The target is a helix-hairpin-helix motif protein from Burkholderiales.

Target sequence: MKTALLRAMLAGGLLALAATAHAATEVNTATQSELESIHGLGVTRVEQILAEREHNGPYTDAADLAWRIPGLGRKSVRQLQENGLSINGQTAAPSPGN

Starting nanobody, numbered sequentially along its chain: EVQLVESGGGLVQPGGSLRLSCAASGGDTSTNNVGWFRQAPGKEREFVAAILESPDDTAYADSVKGRFTISADNSKNTAYLQMNSLKPEDTAVYYCAKRRGLFHIDWGQGTLVTVSS

In silico complex, binder last:
């Protein structure tokens, strides 16, 4: 009799993947493709964010981002944060993941 | 291109107050998209406060909320930073900035604020 039990144990342990939280995308470290995945950020806005970050340095908070990027205000940036953007570590707390 | 002239810096004791002024002349002298930044010795320049695109939309760094107030007098093309309850860690050169578009920021020459007993 072959050891089919080992295969069943491996399959059972990984079903928690469907509970993966939306990882926050940190504006100060994110790549272009990571930022483009945020709902409400198009290619043009992402290019502006990255270029401004490179030219004038990291963003300190939502207000700093809103001032530095044309067309953003406090409400727009709040909506981006609700869609998964973090700014200088202001992120949704990660689920307790063991 | 707009010219920005800061004034009002100086030496003040902890707990004191100063009012900085940023007068605009030349190009776009409106007070929207005007901000204040500061740079302490040996540190990077940091955001302090701004009037955003809408005149009702103002923003502050957490370190100054409740102590500093940004305002404007459009008839004088001047933005103000009222700084109350000053602390030694507020010591820095304060810069006024006007943002005219992406990357296009006009800077003042800076005014030194020293908070020391």
């Amino acid at each position: 009799m072959k050891t089919a039990l080992l295969r069943a144990m491996l399959a059972g342990g990984l079903l928690a993947l469907a509970a993966t939280a939306h990882a926050a995308t940190e504006v100060n470290t994110a790549t272009q493709s990571e930022l483009e995945s945020i709902h409400g950020l198009g290619v043009t806005r992402v290019e502006q964010i990255l270029a401004e970050r490179e030219h004038n340095g990291p963003y300190t908070d939502a207000a700093d981002l809103a001032w530095r990027i044309p067309g953003l205000g406090r409400k727009s940036v709040r909506q981006l944060q609700e869609n998964g953007l973090s700014i200088n570590g202001q992120t949704a707390a990660p689920s307790p993941g063991n | 291109e707009v010219q920005l002239v800061e004034s009002g810096g100086g030496l003040v004791q902890p707990g004191g107050s100063l009012r900085l002024s940023c007068a605009a002349s030349g190009g776009d002298t409106s007070t929207n998209n005007v901000g204040w930044f500061r740079q302490a010795p040996g540190k990077e320049r940091e955001f302090v406060a701004a009037i955003l695109e809408s005149p009702d939309d103002t923003a502050y760094a957490d370190s100054v909320k409740g102590r500093f107030t940004i305002s404007a007098d459009n008839s004088k093309n001047t933005a103000y930073l009222q700084m109350n309850s000053l602390k030694p860690e507020d010591t820095a050169v304060y810069y006024c900035a006007k943002r005219r578009g992406l990357f296009h920021i006009d800077w003042g020459q800076g005014t030194l604020v020293t908070v020391s007993s």

All structures and changes in binding described here are computed predictions, untested by experiment.

## Design 1

Q: In the binder's CDR3, Phe103 rests against target Ala51, Glu52 and His55, while His104 has no steady contact. How does p.Phe103Gly/p.His104Pro compare with the parent, the best design so far?

A: It scores below the parent and is dropped. No reliable pose emerges. Glycine removes a packing surface and proline restricts the backbone, so either could be responsible.

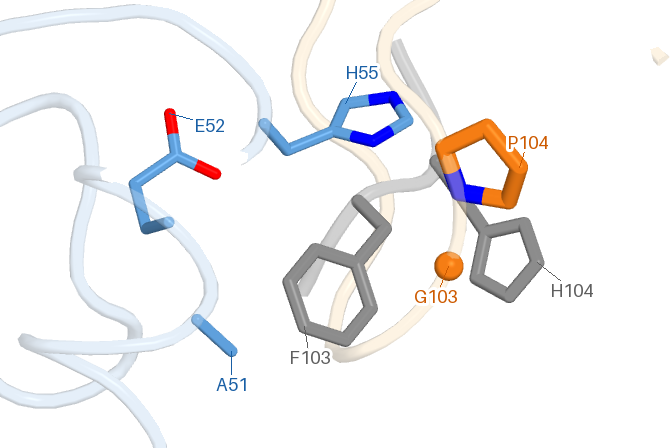
Substitutions p.Phe103Gly/p.His104Pro overlaid on the parent's pose by target Ala51, Glu52 and His55, with old side chains gray, new ones orange and target residues blue. These views use one predicted model apiece and draw its polar contacts as dashes; the text goes by what most predictions agree on, which may be fewer bonds.

## Design 2

Q: Binder Ala59 in CDR2 touches target Ala63, and binder Leu102 in CDR3 meets target Gln48, Glu52 and Pro70. What does p.Ala59Leu/p.Leu102Ile do?

A: It ranks about level, and the parent stays. Both substitutions preserve nonpolar character, but the pose is too uncertain to show how they fit.

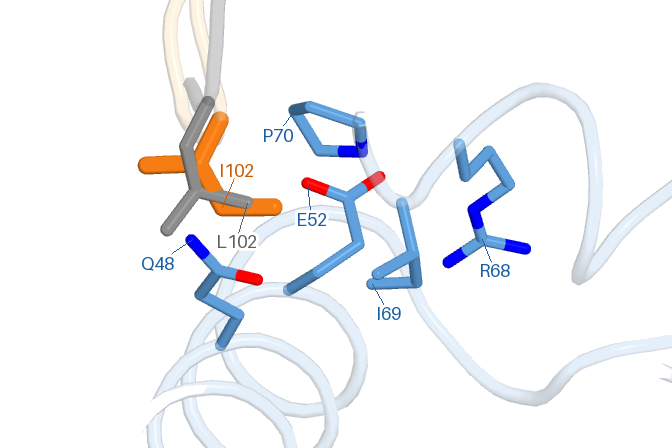
Substitution p.Leu102Ile near target Gln48, Glu52 and Pro70.

## Design 3

Q: Binder Asn33 in CDR1 grazes target Trp67. Binder Arg99 in CDR3 hydrogen-bonds to the Trp67 backbone and lies against target Trp67, Arg68 and Pro70. How does p.Asn33Tyr/p.Arg99Gln fare?

A: It underperforms in silico and is set aside. Its placement is unresolved. Glutamine may lack arginine's reach, or tyrosine may crowd Trp67.

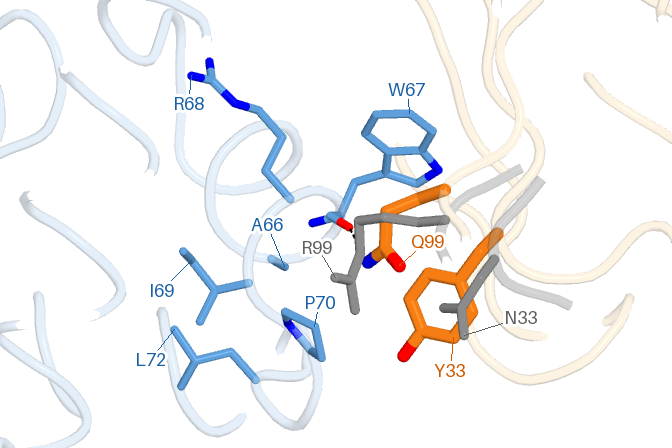
Substitutions p.Asn33Tyr/p.Arg99Gln around target Trp67, Arg68 and Pro70.

## Design 4

Q: Neither Thr31 in the binder's CDR1 nor its His104 steadily touches the target. What follows from p.Thr31Leu/p.His104Pro?

A: The design ranks lower, so the parent remains. No dependable pose is found. Both designs with Pro104 have fallen behind, suggesting that proline distorts CDR3, though it is never tested alone.

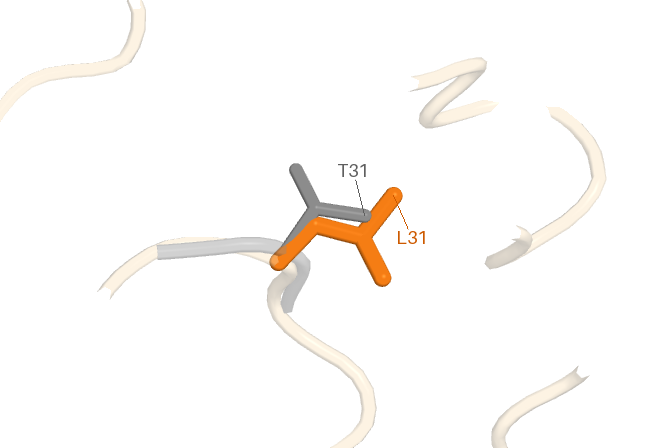
Substitution p.Thr31Leu overlaid on the parent's pose, with no target residue close enough to draw.

## Design 5

Q: Binder Leu52 in CDR2 sits against target Ala66 and Trp67, and binder Phe103 against target Ala51, Glu52 and His55. Where does p.Leu52Glu/p.Phe103Ala land?

A: It scores roughly even and is not adopted. The new glutamate touches only Trp67. Binder Ala103 keeps the His55 contact and gains a backbone hydrogen bond to target Glu52, perhaps offsetting lost packing. Elsewhere, binder Asp57 loses its hydrogen bond to the target Arg74 backbone, and binder Ala59 leaves target Ala63.

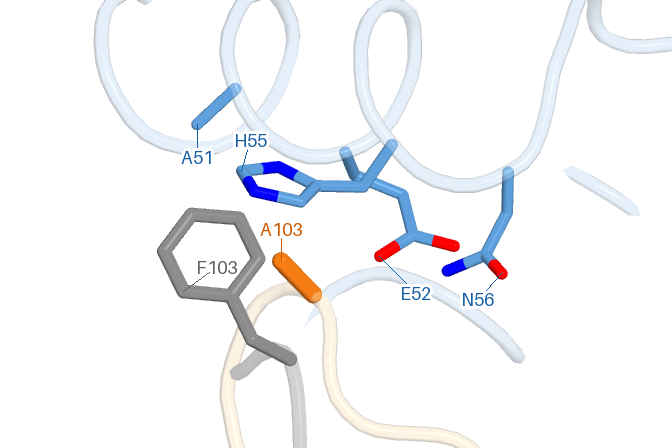
Substitution p.Phe103Ala beside target Ala51, Glu52, His55 and Asn56.

## Design 6

Q: Binder Asn33 brushes target Trp67, and binder Ala59 contacts target Ala63. What is the effect of p.Asn33Met/p.Ala59Lys?

A: The parent outperforms it in silico and is retained. With no trustworthy pose, one guess is that lysine brings unwelcome positive charge near target Arg74. Methionine could also crowd Trp67.

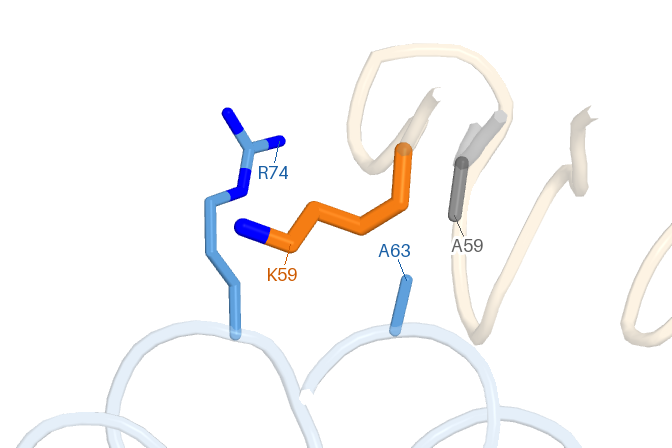
Substitution p.Ala59Lys with target Ala63 and Arg74.

## Design 7

Q: Binder Gly35 in CDR1 only just reaches target Trp67, while binder Leu52 contacts target Ala66 and Trp67. How does p.Gly35Ile/p.Leu52Phe rank?

A: It ranks lower and is discarded. The complex cannot be modelled with confidence. Both substitutions add bulk near Trp67, and isoleucine may fill space that glycine leaves for the tryptophan ring.

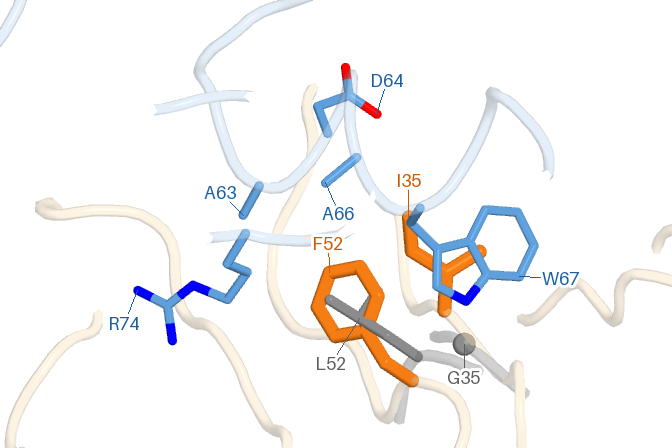
Substitutions p.Gly35Ile/p.Leu52Phe around target Ala66, Trp67 and Arg74.

## Design 8

Q: Binder Asp57 in CDR2 forms a salt bridge with target Arg74 and hydrogen-bonds to its backbone. Binder Gly101 in CDR3 has no steady contact. What comes of p.Asp57Ser/p.Gly101Asp?

A: The ranking is essentially unchanged, and the parent stands. Serine cannot form a salt bridge, and the uncertain pose does not explain why that loss goes unpenalized.

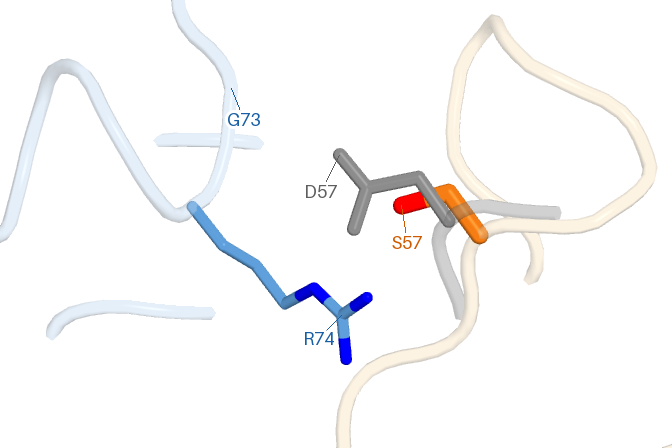
Substitution p.Asp57Ser next to target Gly73 and Arg74.

## Design 9

Q: Binder Arg99 engages target Trp67, Arg68 and Pro70, and binder Leu102 touches target Gln48, Glu52 and Pro70. How does p.Arg99Lys/p.Leu102Phe perform?

A: It scores below the parent and is not kept. No clear pose results. Both designs replacing Arg99 rank lower, hinting that its flat, hydrogen-bonding guanidinium group matters beyond charge alone.

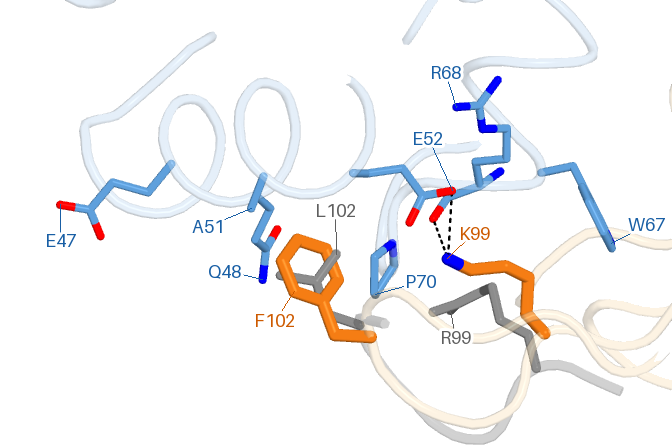
Substitutions p.Arg99Lys/p.Leu102Phe among target Gln48, Glu52, Trp67, Arg68 and Pro70.

## Design 10

Q: Binder Thr31 has no steady contact, and binder Leu52 lies against target Ala66 and Trp67. What happens with p.Thr31Leu/p.Leu52Phe?

A: It scores far above the parent and replaces it. Binder Leu31 has no steady contact, while Phe52 keeps Ala66 and Trp67 and adds target Arg74. In the binder's framework, Glu44 gains contact with target Pro58, and Phe47 with target Thr60, including a backbone hydrogen bond. Binder Asp57 loses its hydrogen bond to the Arg74 backbone, while binder Ala59 and Ala97 leave target Ala63 and Trp67, respectively.

An aromatic ring plausibly suits the space between tryptophan and arginine, although neither substitution is isolated. Their poorer showings in designs 4 and 7 may reflect their partners, Pro104 and Ile35.

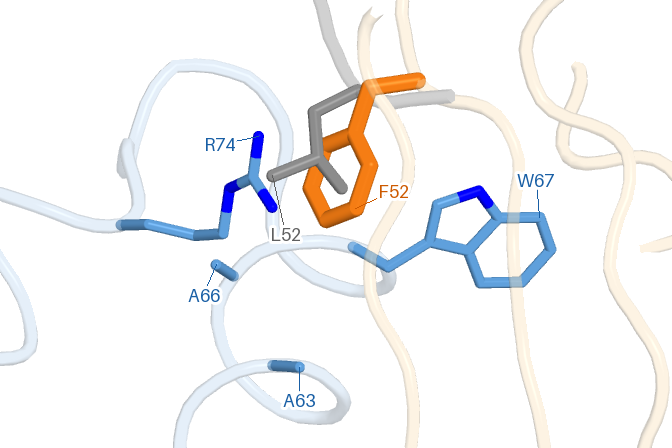
Substitution p.Leu52Phe with target Ala63, Ala66, Trp67 and Arg74.

## Design 11

Q: Binder Asn33 and Gly35 both skim target Trp67. How does the new parent respond to p.Asn33Lys/p.Gly35Asp?

A: The design ranks far lower and is dropped. Its pose is unreliable. Two charged side chains may be costly to bury beside the largely nonpolar tryptophan, and aspartate also takes up room.

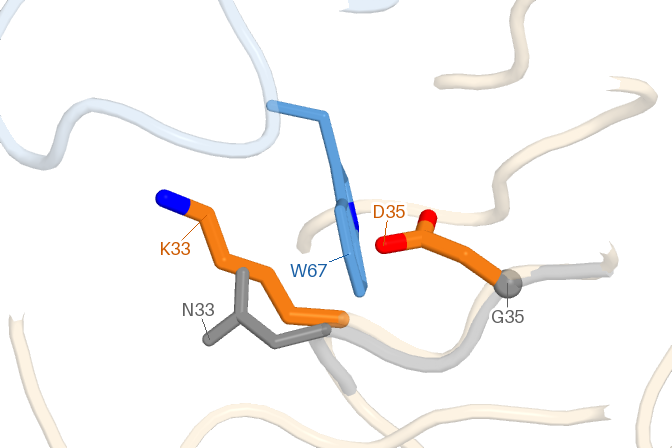
Substitutions p.Asn33Lys/p.Gly35Asp overlaid on the parent's pose near target Trp67.

## Design 12

Q: Binder Val34 in CDR1 has marginal contact with target Trp67, and binder Thr58 in CDR2 makes a backbone hydrogen bond to target Arg74. What does p.Val34Ser/p.Thr58Arg yield?

A: It scores on a par with the parent, which is kept. Ser34 still grazes Trp67, and Arg58 retains the hydrogen bond, probably because a main-chain bond depends little on the side chain.

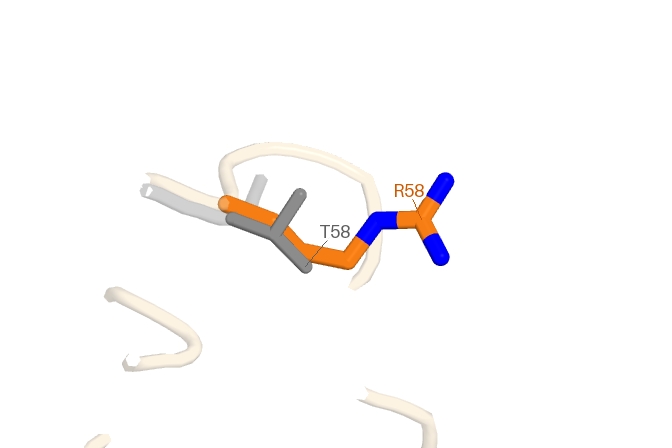
Substitution p.Thr58Arg, with no target residue near enough to draw.

## Design 13

Q: Binder Phe52 contacts target Ala66, Trp67 and Arg74, and binder Asp57 forms a salt bridge with that arginine. How does p.Phe52Trp/p.Asp57His do?

A: It underperforms in silico by a wide margin, leaving the parent in place. No convincing pose appears. Tryptophan may be too large here, and histidine removes the negative charge facing Arg74.

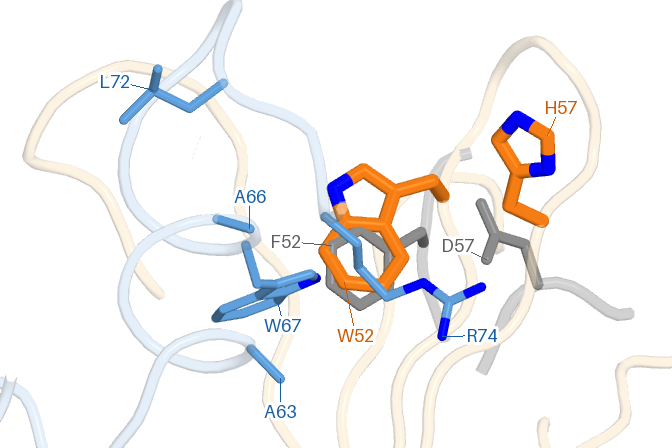
Substitutions p.Phe52Trp/p.Asp57His around target Ala66, Trp67 and Arg74.

## Design 14

Q: Binder Pro55 in CDR2 has no steady contact, and binder Gly101 lightly brushes target Pro70. Where does p.Pro55Leu/p.Gly101Ala rank?

A: It ranks higher and becomes the parent. Neither new residue steadily touches the target, so contacts do not explain the gain. A change in loop shape or flexibility is possible.

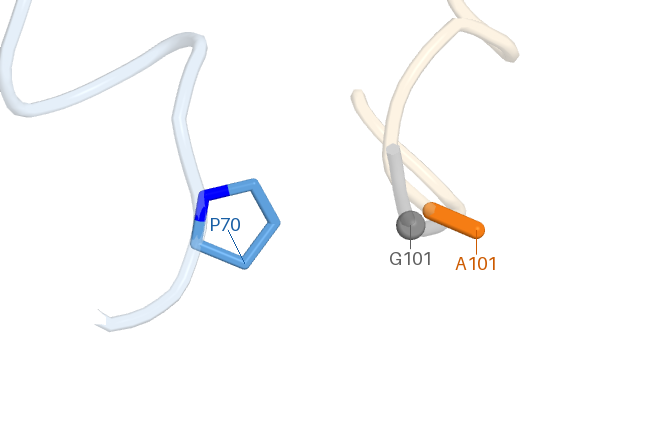
Substitution p.Gly101Ala near target Pro70.

## Design 15

Q: Binder Leu102 now touches target Gln48 and Pro70, and binder Phe103 meets target Ala51, Glu52 and His55. What results from p.Leu102Phe/p.Phe103Leu?

A: The swap outperforms the parent in silico and is carried forward. Both positions keep their partners, while binder Ile105 loses contact with target Asn56. A ring may fit better against Pro70, or leucine against the target helix. Phe102 also appeared in design 9, which points to Lys99 as the likelier problem there.

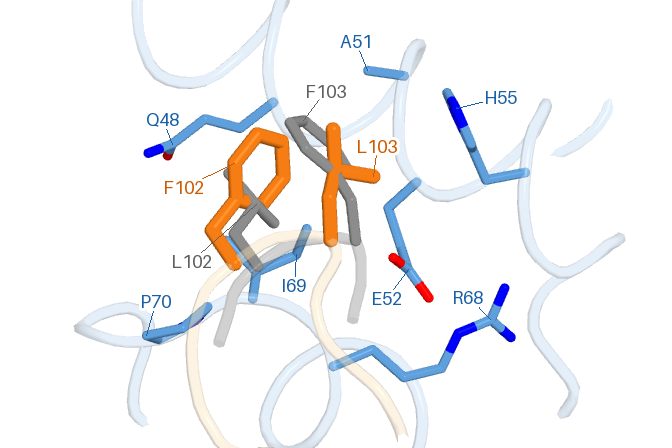
Substitutions p.Leu102Phe/p.Phe103Leu along target Gln48, Ala51, Glu52, His55 and Pro70.

## Design 16

Q: Binder Phe52 lies against target Ala66, Trp67 and Arg74, with binder Asp57 paired to that arginine. What does p.Phe52Ile/p.Asp57Leu bring?

A: It scores far below the parent and is set aside. The pose is in doubt. Losing both the aromatic ring and the acid probably leaves Arg74 without suitable partners.

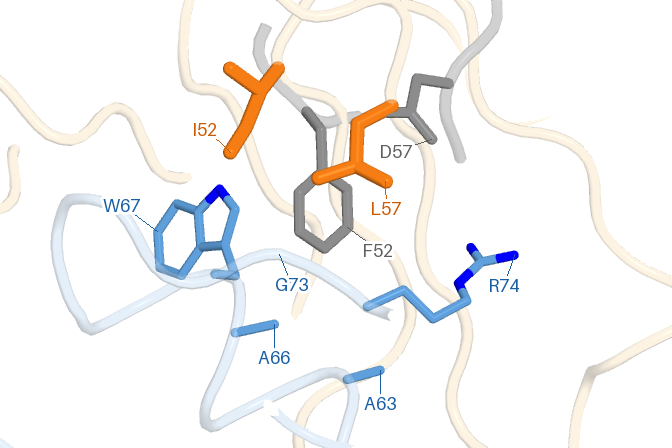
Substitutions p.Phe52Ile/p.Asp57Leu around target Ala66, Trp67 and Arg74.

## Design 17

Q: Binder Val34 grazes target Trp67, and binder Asp57 forms its salt bridge with target Arg74. How does p.Val34Ala/p.Asp57Trp compare?

A: It ranks far lower, and the parent stays. Ala34 still brushes Trp67, but Trp57 makes no steady contact, and binder Phe52, Thr58 and Ala59 all lose Arg74. Since position 34 tolerated serine, Trp57 is the likelier cause. Design 8 lost the acid without penalty in the starting binder, so bulk or the changed parent may matter too.

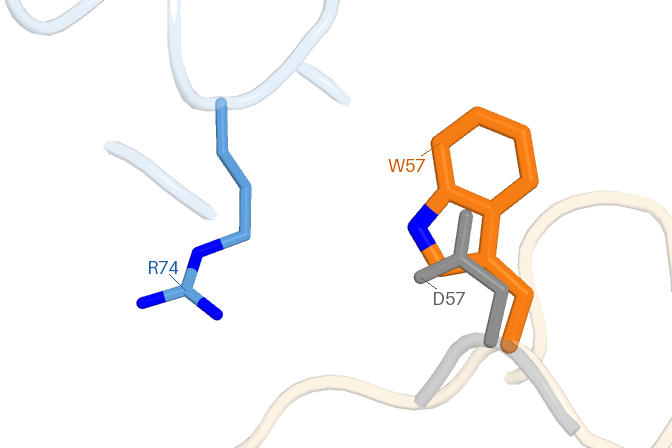
Substitution p.Asp57Trp beside target Arg74.

## What the predictions favor

The best overall is design 15, which ranks far above the start and has a confidently predicted interface. It carries p.Thr31Leu/p.Leu52Phe/p.Pro55Leu/p.Gly101Ala/p.Leu102Phe/p.Phe103Leu.

Final sequence: EVQLVESGGGLVQPGGSLRLSCAASGGDTSLNNVGWFRQAPGKEREFVAAIFESLDDTAYADSVKGRFTISADNSKNTAYLQMNSLKPEDTAVYYCAKRRAFLHIDWGQGTLVTVSS

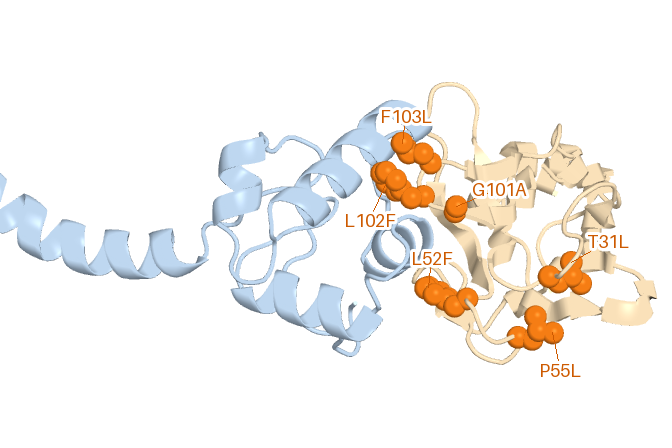
The final complex, with the target pale blue, the binder pale orange and side chains that differ from the start shown as orange spheres.

The predictions favor enclosing target Trp67 with binder Phe37, Ala50, Phe52 and Arg99, with hydrogen bonds from Ile51 and Arg99. At target Arg74, they favor Phe52 and acidic Asp57, supported by Ala59 and the Thr58 backbone. In CDR3, they favor nonpolar side chains: Phe102 against target Gln48 and Pro70, and Leu103 against target Ala51, Glu52 and His55. The binder's framework extends the interface, with Glu44 on target Pro58, Phe47 on target Thr60, Ala63 and Asp64, and Trp107 hydrogen-bonded to target Asn56.

The predictions disfavor bulk or charge at binder positions 33 and 35, lysine at 59, replacing Arg99, proline at 104, and large uncharged residues at 57, alone among contacts or together with a replacement for Phe52. Because every design pairs two substitutions, each single-position preference remains an inference.